Target, AP-4-A phosphorylase from Verrucomicrobiota: MDILHSYWRMEYIKAPKDEENWESFFATLPDSKNDREALIILREEYSYLLLNKFPYSPGHLLAVPYREAADLTQLEAMERNDLMETITKGKDLLQRAFNPDGFNIGFNLGSASGAGIPKHLHCHIVPRWSNDINFMPVIGQTRVLPQALDETWEHLQDFC

Starting design, a 63-residue minibinder: QYSDEEILEMFEEMKEKVRANPGMSKEEILELFSELMEKPGGNEELKFYLWTLFPIFMAKLSR

Modelled complex:
């Protein structure tokens, strides 16, 4: 086991539960009483939307079902419908808030995909700007200043 | 190589230049920002932070 490279992974591993009884980070995050601290942007009936703490681009969102499931087929149809609506709302929010040139939207499923939390599926919503690869010197994980995430969260509130 | 402080100053100067010239096109503003981001120096955390701030700045200009 790697010692985590990020503050976020350290918090997840050090959650108050016993190490033997670890619960999925995404399943417990919605219990937060402070959406701003948790980076939660909106909550729907069966899923929620949050800012990724390790974004590929500014405004990178995750759409996540409340119920832990590793694959789309493990969700009920109502949960998948709700998740798709949450994804749609997230993409539209980013379009209005940032007017990006495009999006990469998708899931990393299964161990070969490189998913960070493979047992709890999450959809990435990554806004893109023309030539943004020139701004992305990062291979793997980039530490992001908490101020950048907080300012993004606040900016998005104006468009909810 | 430019320091973090120098790159921050350049970003603030760029914003000031843009505000002082409301006729500047989106394409011209993007070129200024791209030139700033391509300068040698500044750490990766700073450049990601500036990239975060830039779309917010642009959104506030367009209202």
């Amino acid at each position: 086991m790697d010692i985590l490279h990020s503050y976020w992974r350290m918090e997840y591993i050090k959650a108050p539960k016993d190490e033997e009884n670890w619960e999925s980070f995404f399943a417990t995050l919605p219990d937060s009483k402070n959406d701003r601290e948790a980076l939660i942007i909106l909550r729907e009936e069966y899923s929620y939307l949050l800012l990724n703490k390790f974004p590929y681009s500014p405004g990178h969102l995750l759409a996540v079902p409340y119920r832990e499931a590793a694959d789309l087929t493990q969700l009920e149809a109502m949960e998948r419908n709700d998740l798709m609506e949450t994804i749609t709302k997230g993409k539209d929010l980013l379009q209005r808030a940032f007017n990006p040139d495009g999006f990469n939207i998708g899931f990393n499923l299964g161990s070969a995909s490189g998913a960070g939390i493979p047992k709890h599926l999450h959809c990435h919503i990554v806004p893109r700007w023309s030539n943004d690869i020139n701004f992305m010197p990062v291979i793997g994980q980039t530490r992001v200043l908490p101020q950048a995430l907080d300012e993004t969260w606040e900016h998005l509130q104006d468009f909810c | 190589q430019y320091s973090d402080e120098e790159i921050l100053e350049m970003f603030e100067e760029m914003k000031e230049k843009v505000r002082a010239n409301p006729g500047m096109s989106k394409e011209e503003i993007l070129e200024l920002f791209s030139e700033l981001m391509e300068k040698p120096g500044g750490n990766e955390e700073l450049k990601f932070y500036l990239w975060t701030l830039f779309p917010i700045f642009m959104a506030k200009l367009s209202r």

The site combined target loops, bearing Pro55 to Pro58, Trp129 and Arg143 to Leu145, with helical segments bearing Phe98, Phe135 and Gln147 to His155. The binder met it mainly with helix 3, while helix 2 lay against the target's Phe135. All structures and binding outcomes described here came from computation, and none was measured.

The first round made the replacement E45L in binder helix 3, where Glu45 had packed against the target's Arg143 and formed a salt bridge with it. Predicted affinity was lower, and the variant could not be placed reliably on the target. Losing the charge pair may have mattered in this early design, or leucine's branched bulk may have suited the spot poorly.

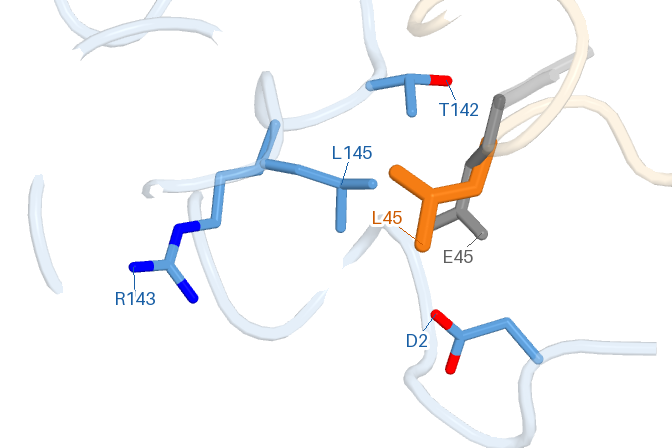
E45L near target Arg143 and Leu145, with the old side chain in gray, the new one in orange and target residues in blue. The close-ups each come from a single predicted structure, whose polar contacts are dashed; only those that persist from model to model count as bonds in the text.

Next came F33Y, in helix 2, where the binder's Phe33 had rested on the target's Phe135. The replacement was predicted to diminish binding. No dependable bound structure emerged, but tyrosine's added hydroxyl may have been hard to accommodate in a nonpolar contact between rings.

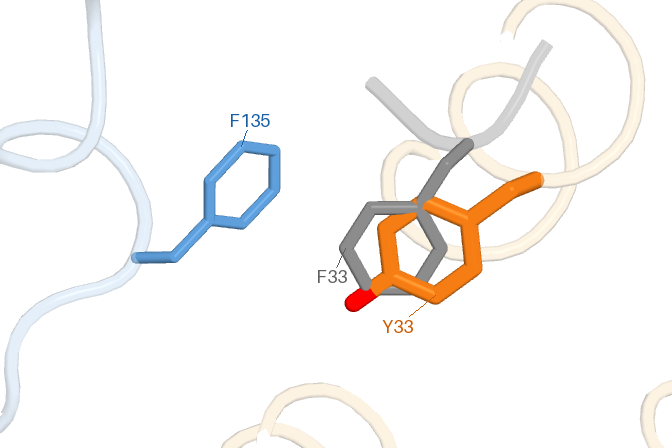
F33Y beside target Phe135.

Round 3 paired F48T with A59S in helix 3. The binder's Phe48 had covered target Pro55, Ser57, Pro58 and Val144, whereas Ala59 had only grazed Ala97 and His155. Together they were expected to reduce affinity, and the binding mode became uncertain. Removal of the large ring seemed the likelier cause, although the two effects could not be separated.

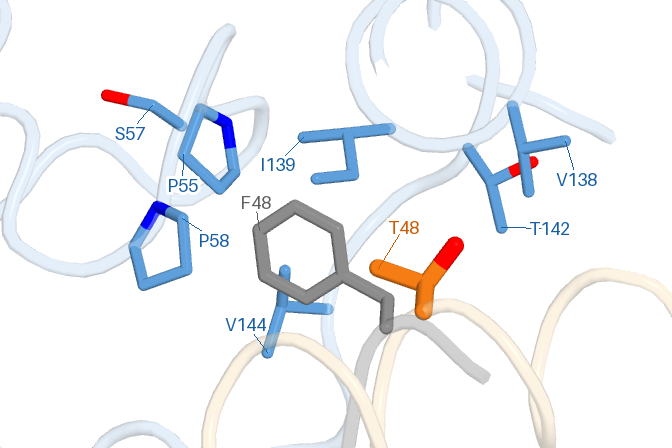
F48T among target Pro55, Ser57, Pro58 and Val144.

Round 4 combined M37L, E44F, F48M and L53F. Binder Met37 had lain on target Phe135 and Phe48 on the patch around Pro58, while Glu44 had brushed Pro137, Val138 and Thr142, and Leu53 had brushed Glu151. Predicted affinity was much lower, with no trustworthy placement of the binder. Added hydrophobic bulk at the margins perhaps could not make up for reshaping the central contacts, but no single replacement could be blamed.

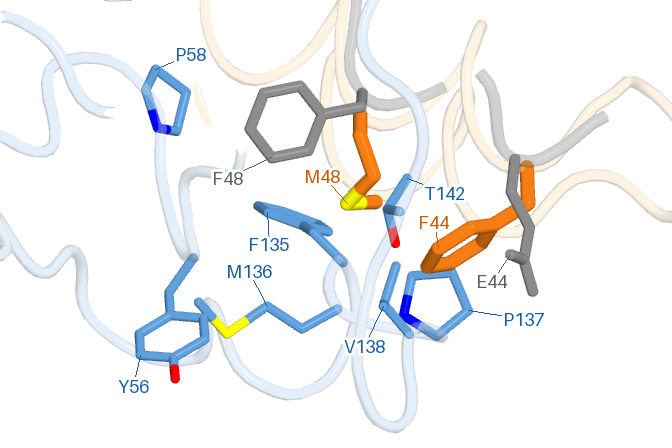
F48M and E44F, laid onto the earlier design's pose, near target Pro58, Pro137, Val138 and Thr142.

F48A, W51V, T52V and I56V were then tried together in helix 3. Besides the patch under Phe48, this involved binder Trp51's contacts with target Ser57, Pro58, Trp129, Asp132, Phe135 and Met136, Thr52's with Pro58 and Ala148, and Ile56's with Phe98 and His155. The set was predicted to be damaging. The complex could not be modelled with confidence, plausibly because the smaller side chains left too little surface to pack against the target.

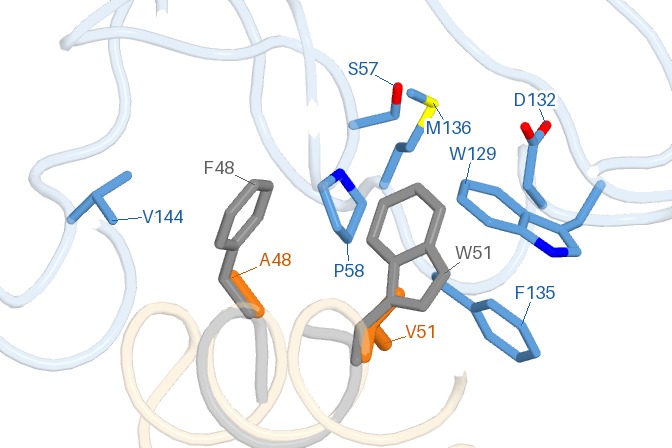
W51V and F48A, laid onto the earlier design's pose, near target Pro58, Trp129, Phe135 and Val144.

Round 6 tested K26R in helix 2, where the binder's Lys26 had made only glancing contact with target Asn99. This was expected to enhance affinity, and the variant became the best design so far. Arg26 formed a salt bridge with the target's Asp101 and a hydrogen bond to the backbone of Asn99, while binder Glu38 gained packing and a hydrogen bond with target Asn134. Arginine's longer reach and broad guanidinium group probably let it engage partners that lysine had missed.

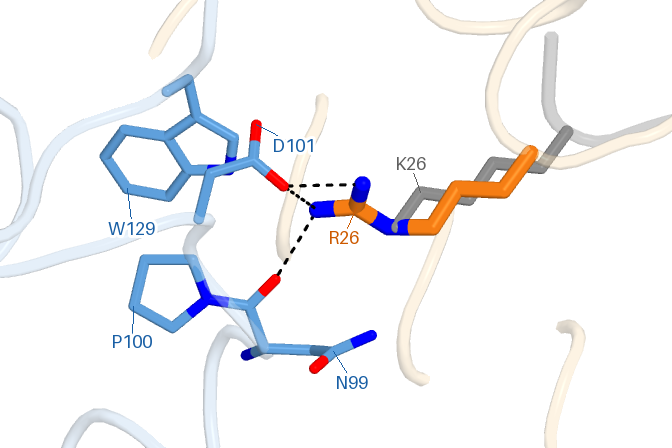
K26R near target Asn99 and Asp101.

On that background, P55M replaced the binder's own Pro55, which had sat in helix 3 against target Phe98 and Trp129. Predicted affinity was higher, so the methionine was kept. It retained both aromatic partners and also reached target Pro58, and neighboring Ile56 picked up packing on Phe98 and Glu151. Arg26's backbone hydrogen bond and Glu38's contacts with Asn134 disappeared. The flexible nonpolar side chain likely filled the space better, and removing a proline may also have steadied the helix.

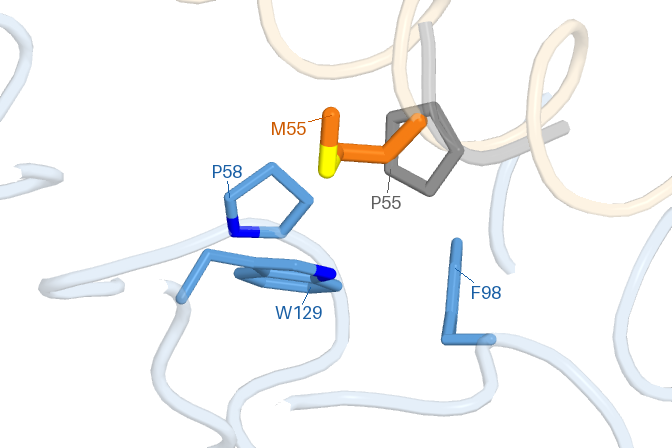
P55M with target Pro58, Phe98 and Trp129.

Round 8 introduced I29K, L30N, Y49L and L53K. Ile29 and Leu30, in binder helix 2, had no persistent target contact. In helix 3, Tyr49 had packed on target Leu145, Gln147 and Ala148, and Leu53 on Glu151. The combination was predicted to boost binding, and all four were carried forward. Leu49 kept tyrosine's packing partners, and Lys53 added a salt bridge to Glu151 while still lying against it. Lys29 and Asn30 stayed clear of the target, and binder Trp51 lost touch with Trp129. The new charge pair was a plausible source of the gain, though it was not tested alone.

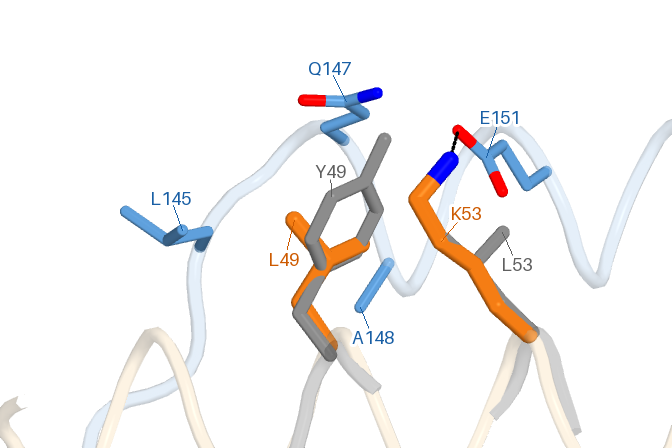
Y49L and L53K beside target Leu145, Gln147, Ala148 and Glu151.

E16A followed, at a position in binder helix 1 with no lasting target contact. It was predicted to be tolerated, and the best design so far stayed as it was. Alanine made no steady contact either, which probably explained the lack of effect.

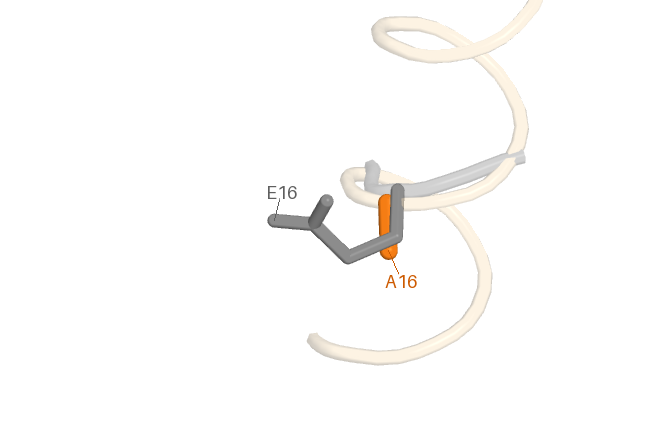
E16A, with no target residue close enough to be drawn.

Round 10 tried E45A. By then the binder's Glu45 packed on target Arg143 and Leu145 but no longer formed a salt bridge. Predicted affinity was essentially unchanged, and the replacement was not adopted. Ala45 kept only the Leu145 contact, suggesting that touching Arg143 contributed little in this design. The contrast with E45L could have reflected either alanine's smaller size or the changed background.

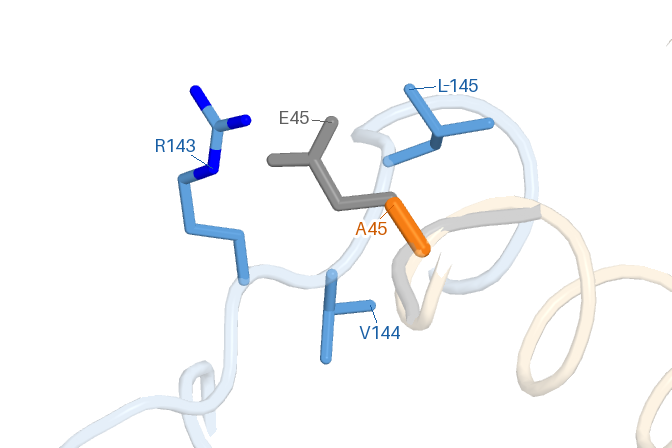
E45A near target Arg143 and Leu145.

With W51D, round 11 altered the binder tryptophan that spanned target Ser57, Pro58, Asp132, Phe135 and Met136. This was expected to reduce affinity sharply. Asp51 packed only on Pro58 and Asn134. Binder Phe33 and Met37 both lost target Phe135, and Phe48 traded Pro137 for Ala148. A short, charged side chain presumably could not fill this largely nonpolar space, and the disturbance seemed to spread to helix 2.

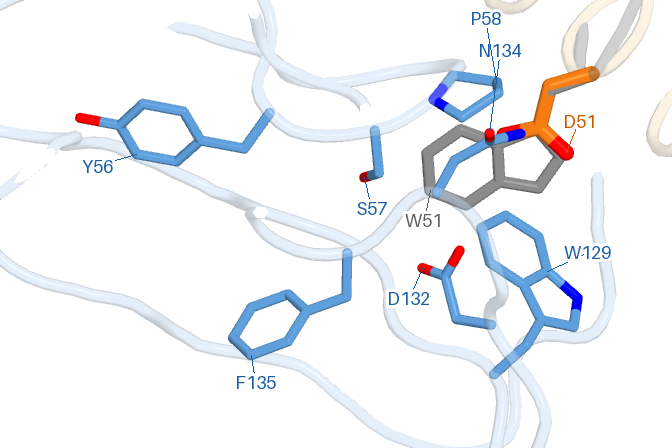
W51D among target Ser57, Pro58, Asp132, Asn134 and Phe135.

Round 12 brought D4R and M37F. The binder's Asp4, in helix 1, had no steady partner on the target, while Met37 in helix 2 had packed on Phe135. The pair was predicted to be advantageous and gave a new best design so far. Phe37 stayed on Phe135, and Arg4 just reached target Leu145. An aromatic ring may have fitted Phe135 more closely than methionine did, but a contribution from the charge reversal could not be excluded.

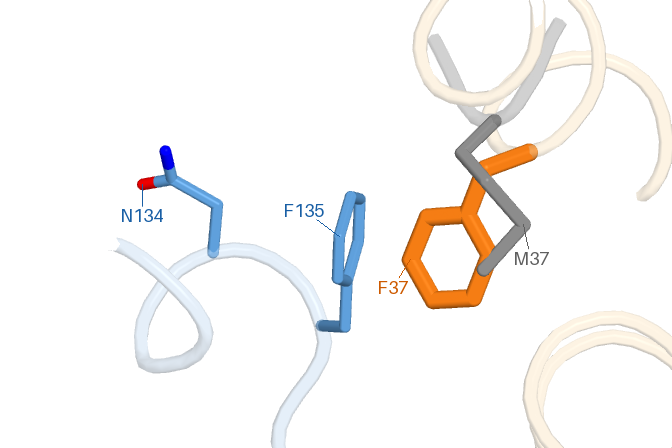
M37F beside target Asn134 and Phe135.

E44D and I56S were made together in round 13. Binder Glu44 had skimmed target Pro137 and Thr142, and Ile56 had packed on Phe98, Glu151 and His155. Predicted affinity was far lower. Asp44 merely brushed Gln141, Ser56 scarcely reached Phe98 and His155, and binder Thr52 lost target Ala148. Giving up isoleucine's nonpolar bulk was the more probable cause, since position 44 had contributed little contact, although neither replacement was isolated.

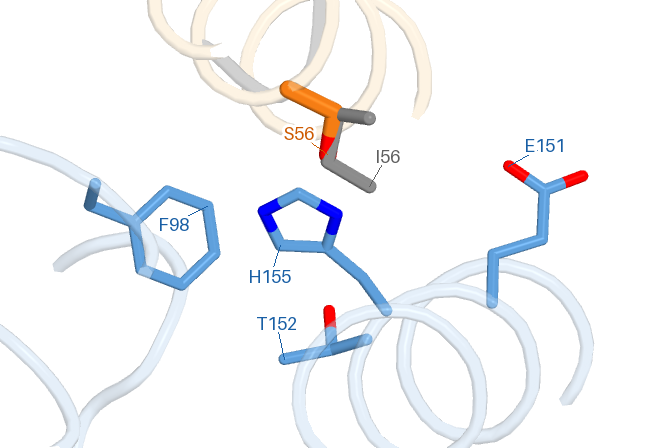
I56S near target Phe98, Glu151 and His155.

Round 14 applied W51E to the binder tryptophan lying between target Pro58 and Phe135. The replacement was predicted to diminish binding severely. Glu51 made only faint contact with Pro58, Asn134 and Phe135. Binder Phe33 lost Phe135 and Thr52 lost Pro58, although Phe48 gained Ala148. Glutamate, despite being longer than aspartate, apparently could not stand in for the broad indole ring either.

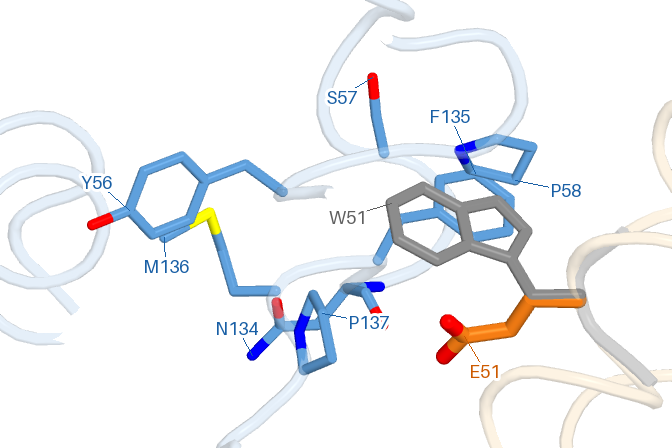
W51E near target Pro58, Asn134 and Phe135.

L49Y then restored the starting residue where binder Leu49 had packed on target Leu145, Gln147 and Ala148. Predicted affinity stayed about the same, and leucine was retained. Tyr49 kept those partners and added packing and a hydrogen bond with Glu151. That bond may have been worth little more than the ones to water that it displaced. The result also suggested that Y49L had not driven the gain in round 8.

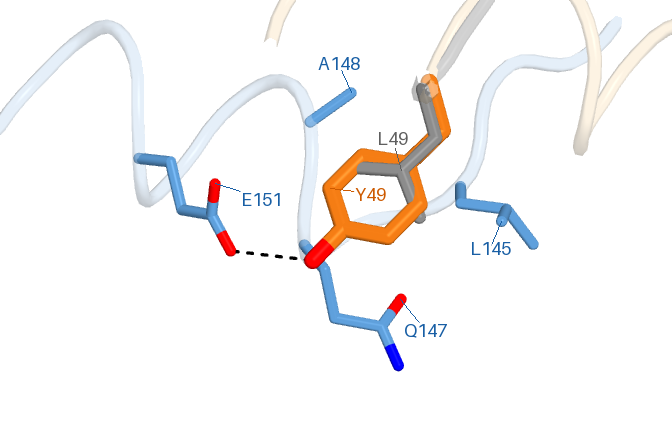
L49Y with target Leu145, Gln147, Ala148 and Glu151.

In round 16, F48S changed the binder residue covering target Pro55, Ser57, Pro58, Pro137 and Val144. On its own, it was predicted to be highly damaging. Ser48 only grazed Pro137 and Val144, and binder Phe33 came away from Phe135, while Glu44 settled against target Thr142. A small polar side chain probably left the proline-rich patch unfilled, in keeping with the earlier variants that had lost this ring.

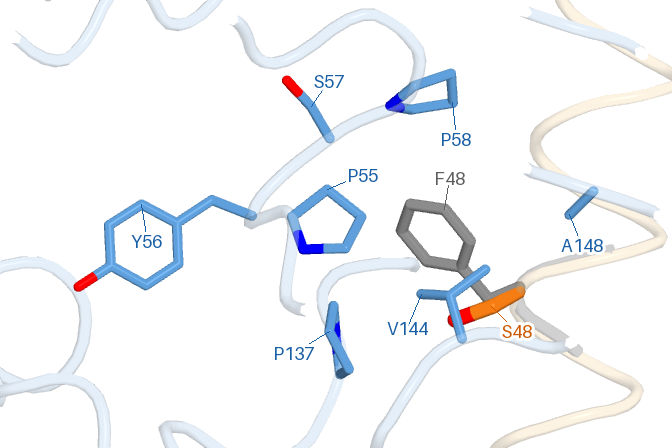
F48S among target Pro55, Pro58, Pro137 and Val144.

Round 17 revisited E45A, now with Arg4 and Phe37 present and binder Glu45 still lying on target Arg143 and Leu145. No appreciable change in affinity was predicted, so glutamate remained. Alanine again touched just Leu145, supporting the inference that the rest of the side chain had become dispensable.

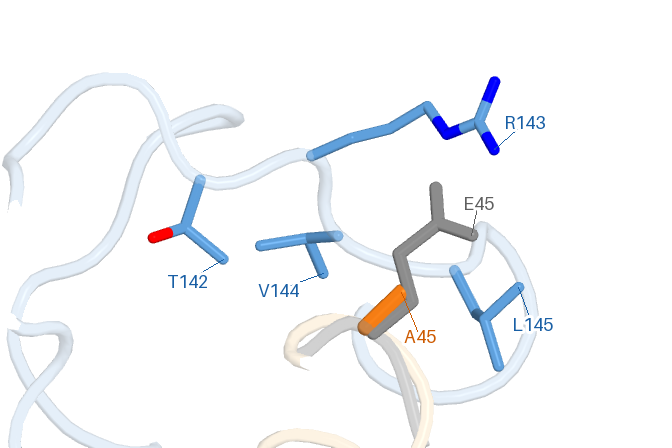
E45A beside target Thr142, Arg143 and Leu145.

Round 18 joined L49D with W51L. Binder Leu49 had lain along target Leu145, Gln147 and Ala148, and Trp51 against Ser57, Pro58, Asp132, Phe135 and Met136. The pair was expected to reduce affinity greatly. Asp49 held only Leu145 and brought a negative charge close to the target's Glu151. Leu51 packed on Pro58, Phe135, Met136 and Ile139 but missed Ser57 and Asp132, while binder Thr52 lost Pro58 and Phe48 gained Ile139. Charge repulsion and the smaller side chain at 51 could both have contributed.

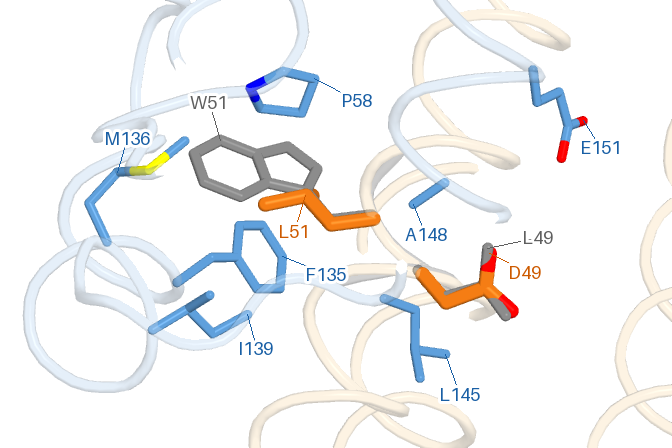
W51L and L49D near target Pro58, Phe135, Leu145 and Glu151.

The best design overall was the one from round 12, carrying D4R, K26R, I29K, L30N, M37F, Y49L, L53K and P55M. Its predicted affinity was much higher than that of the starting design, and its interface was modelled with confidence.

Final design: QYSREEILEMFEEMKEKVRANPGMSREEKNELFSELFEKPGGNEELKFLLWTKFMIFMAKLSR

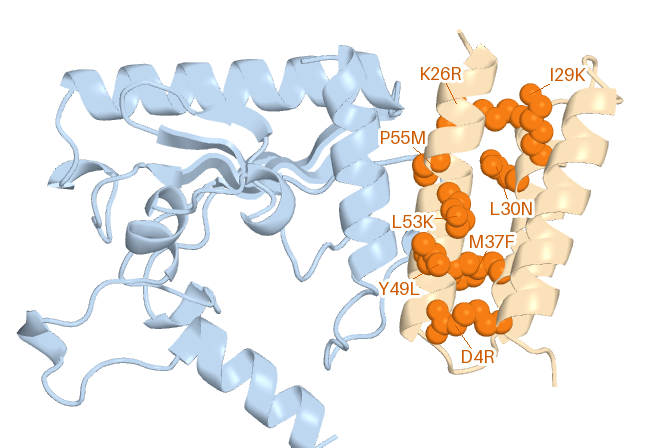
The whole final complex, with the target in pale blue, the binder in pale orange and side chains that differ from the start as orange spheres.

For this target, the predictions favored a hydrophobic face on binder helix 3, anchored by large aromatic side chains: Phe48 over the target's prolines and Val144, and Trp51 between Pro58 and Phe135. Every variant that altered either had lower predicted affinity. Binder Thr52 lay on target Pro58 and Ala148, and the area around Phe98 suited nonpolar side chains, with methionine preferred to proline at binder position 55 and isoleucine retained at 56. From helix 2, Phe33 and Phe37 covered target Phe135.

Around that core, the favored designs set positive charges opposite the target's acids, with Arg26 at Asp101 and Lys53 at Glu151. Binder position 49 accepted leucine or tyrosine, and positions 16 and 45 tolerated alanine in the improved designs. The predictions argued against small or acidic replacements for the two aromatic anchors, against tyrosine at 33 and, in the starting design, against leucine at 45. Less certainly, because each came with another replacement, they also disfavored serine at 56 and an acid at 49, next to the target's Glu151.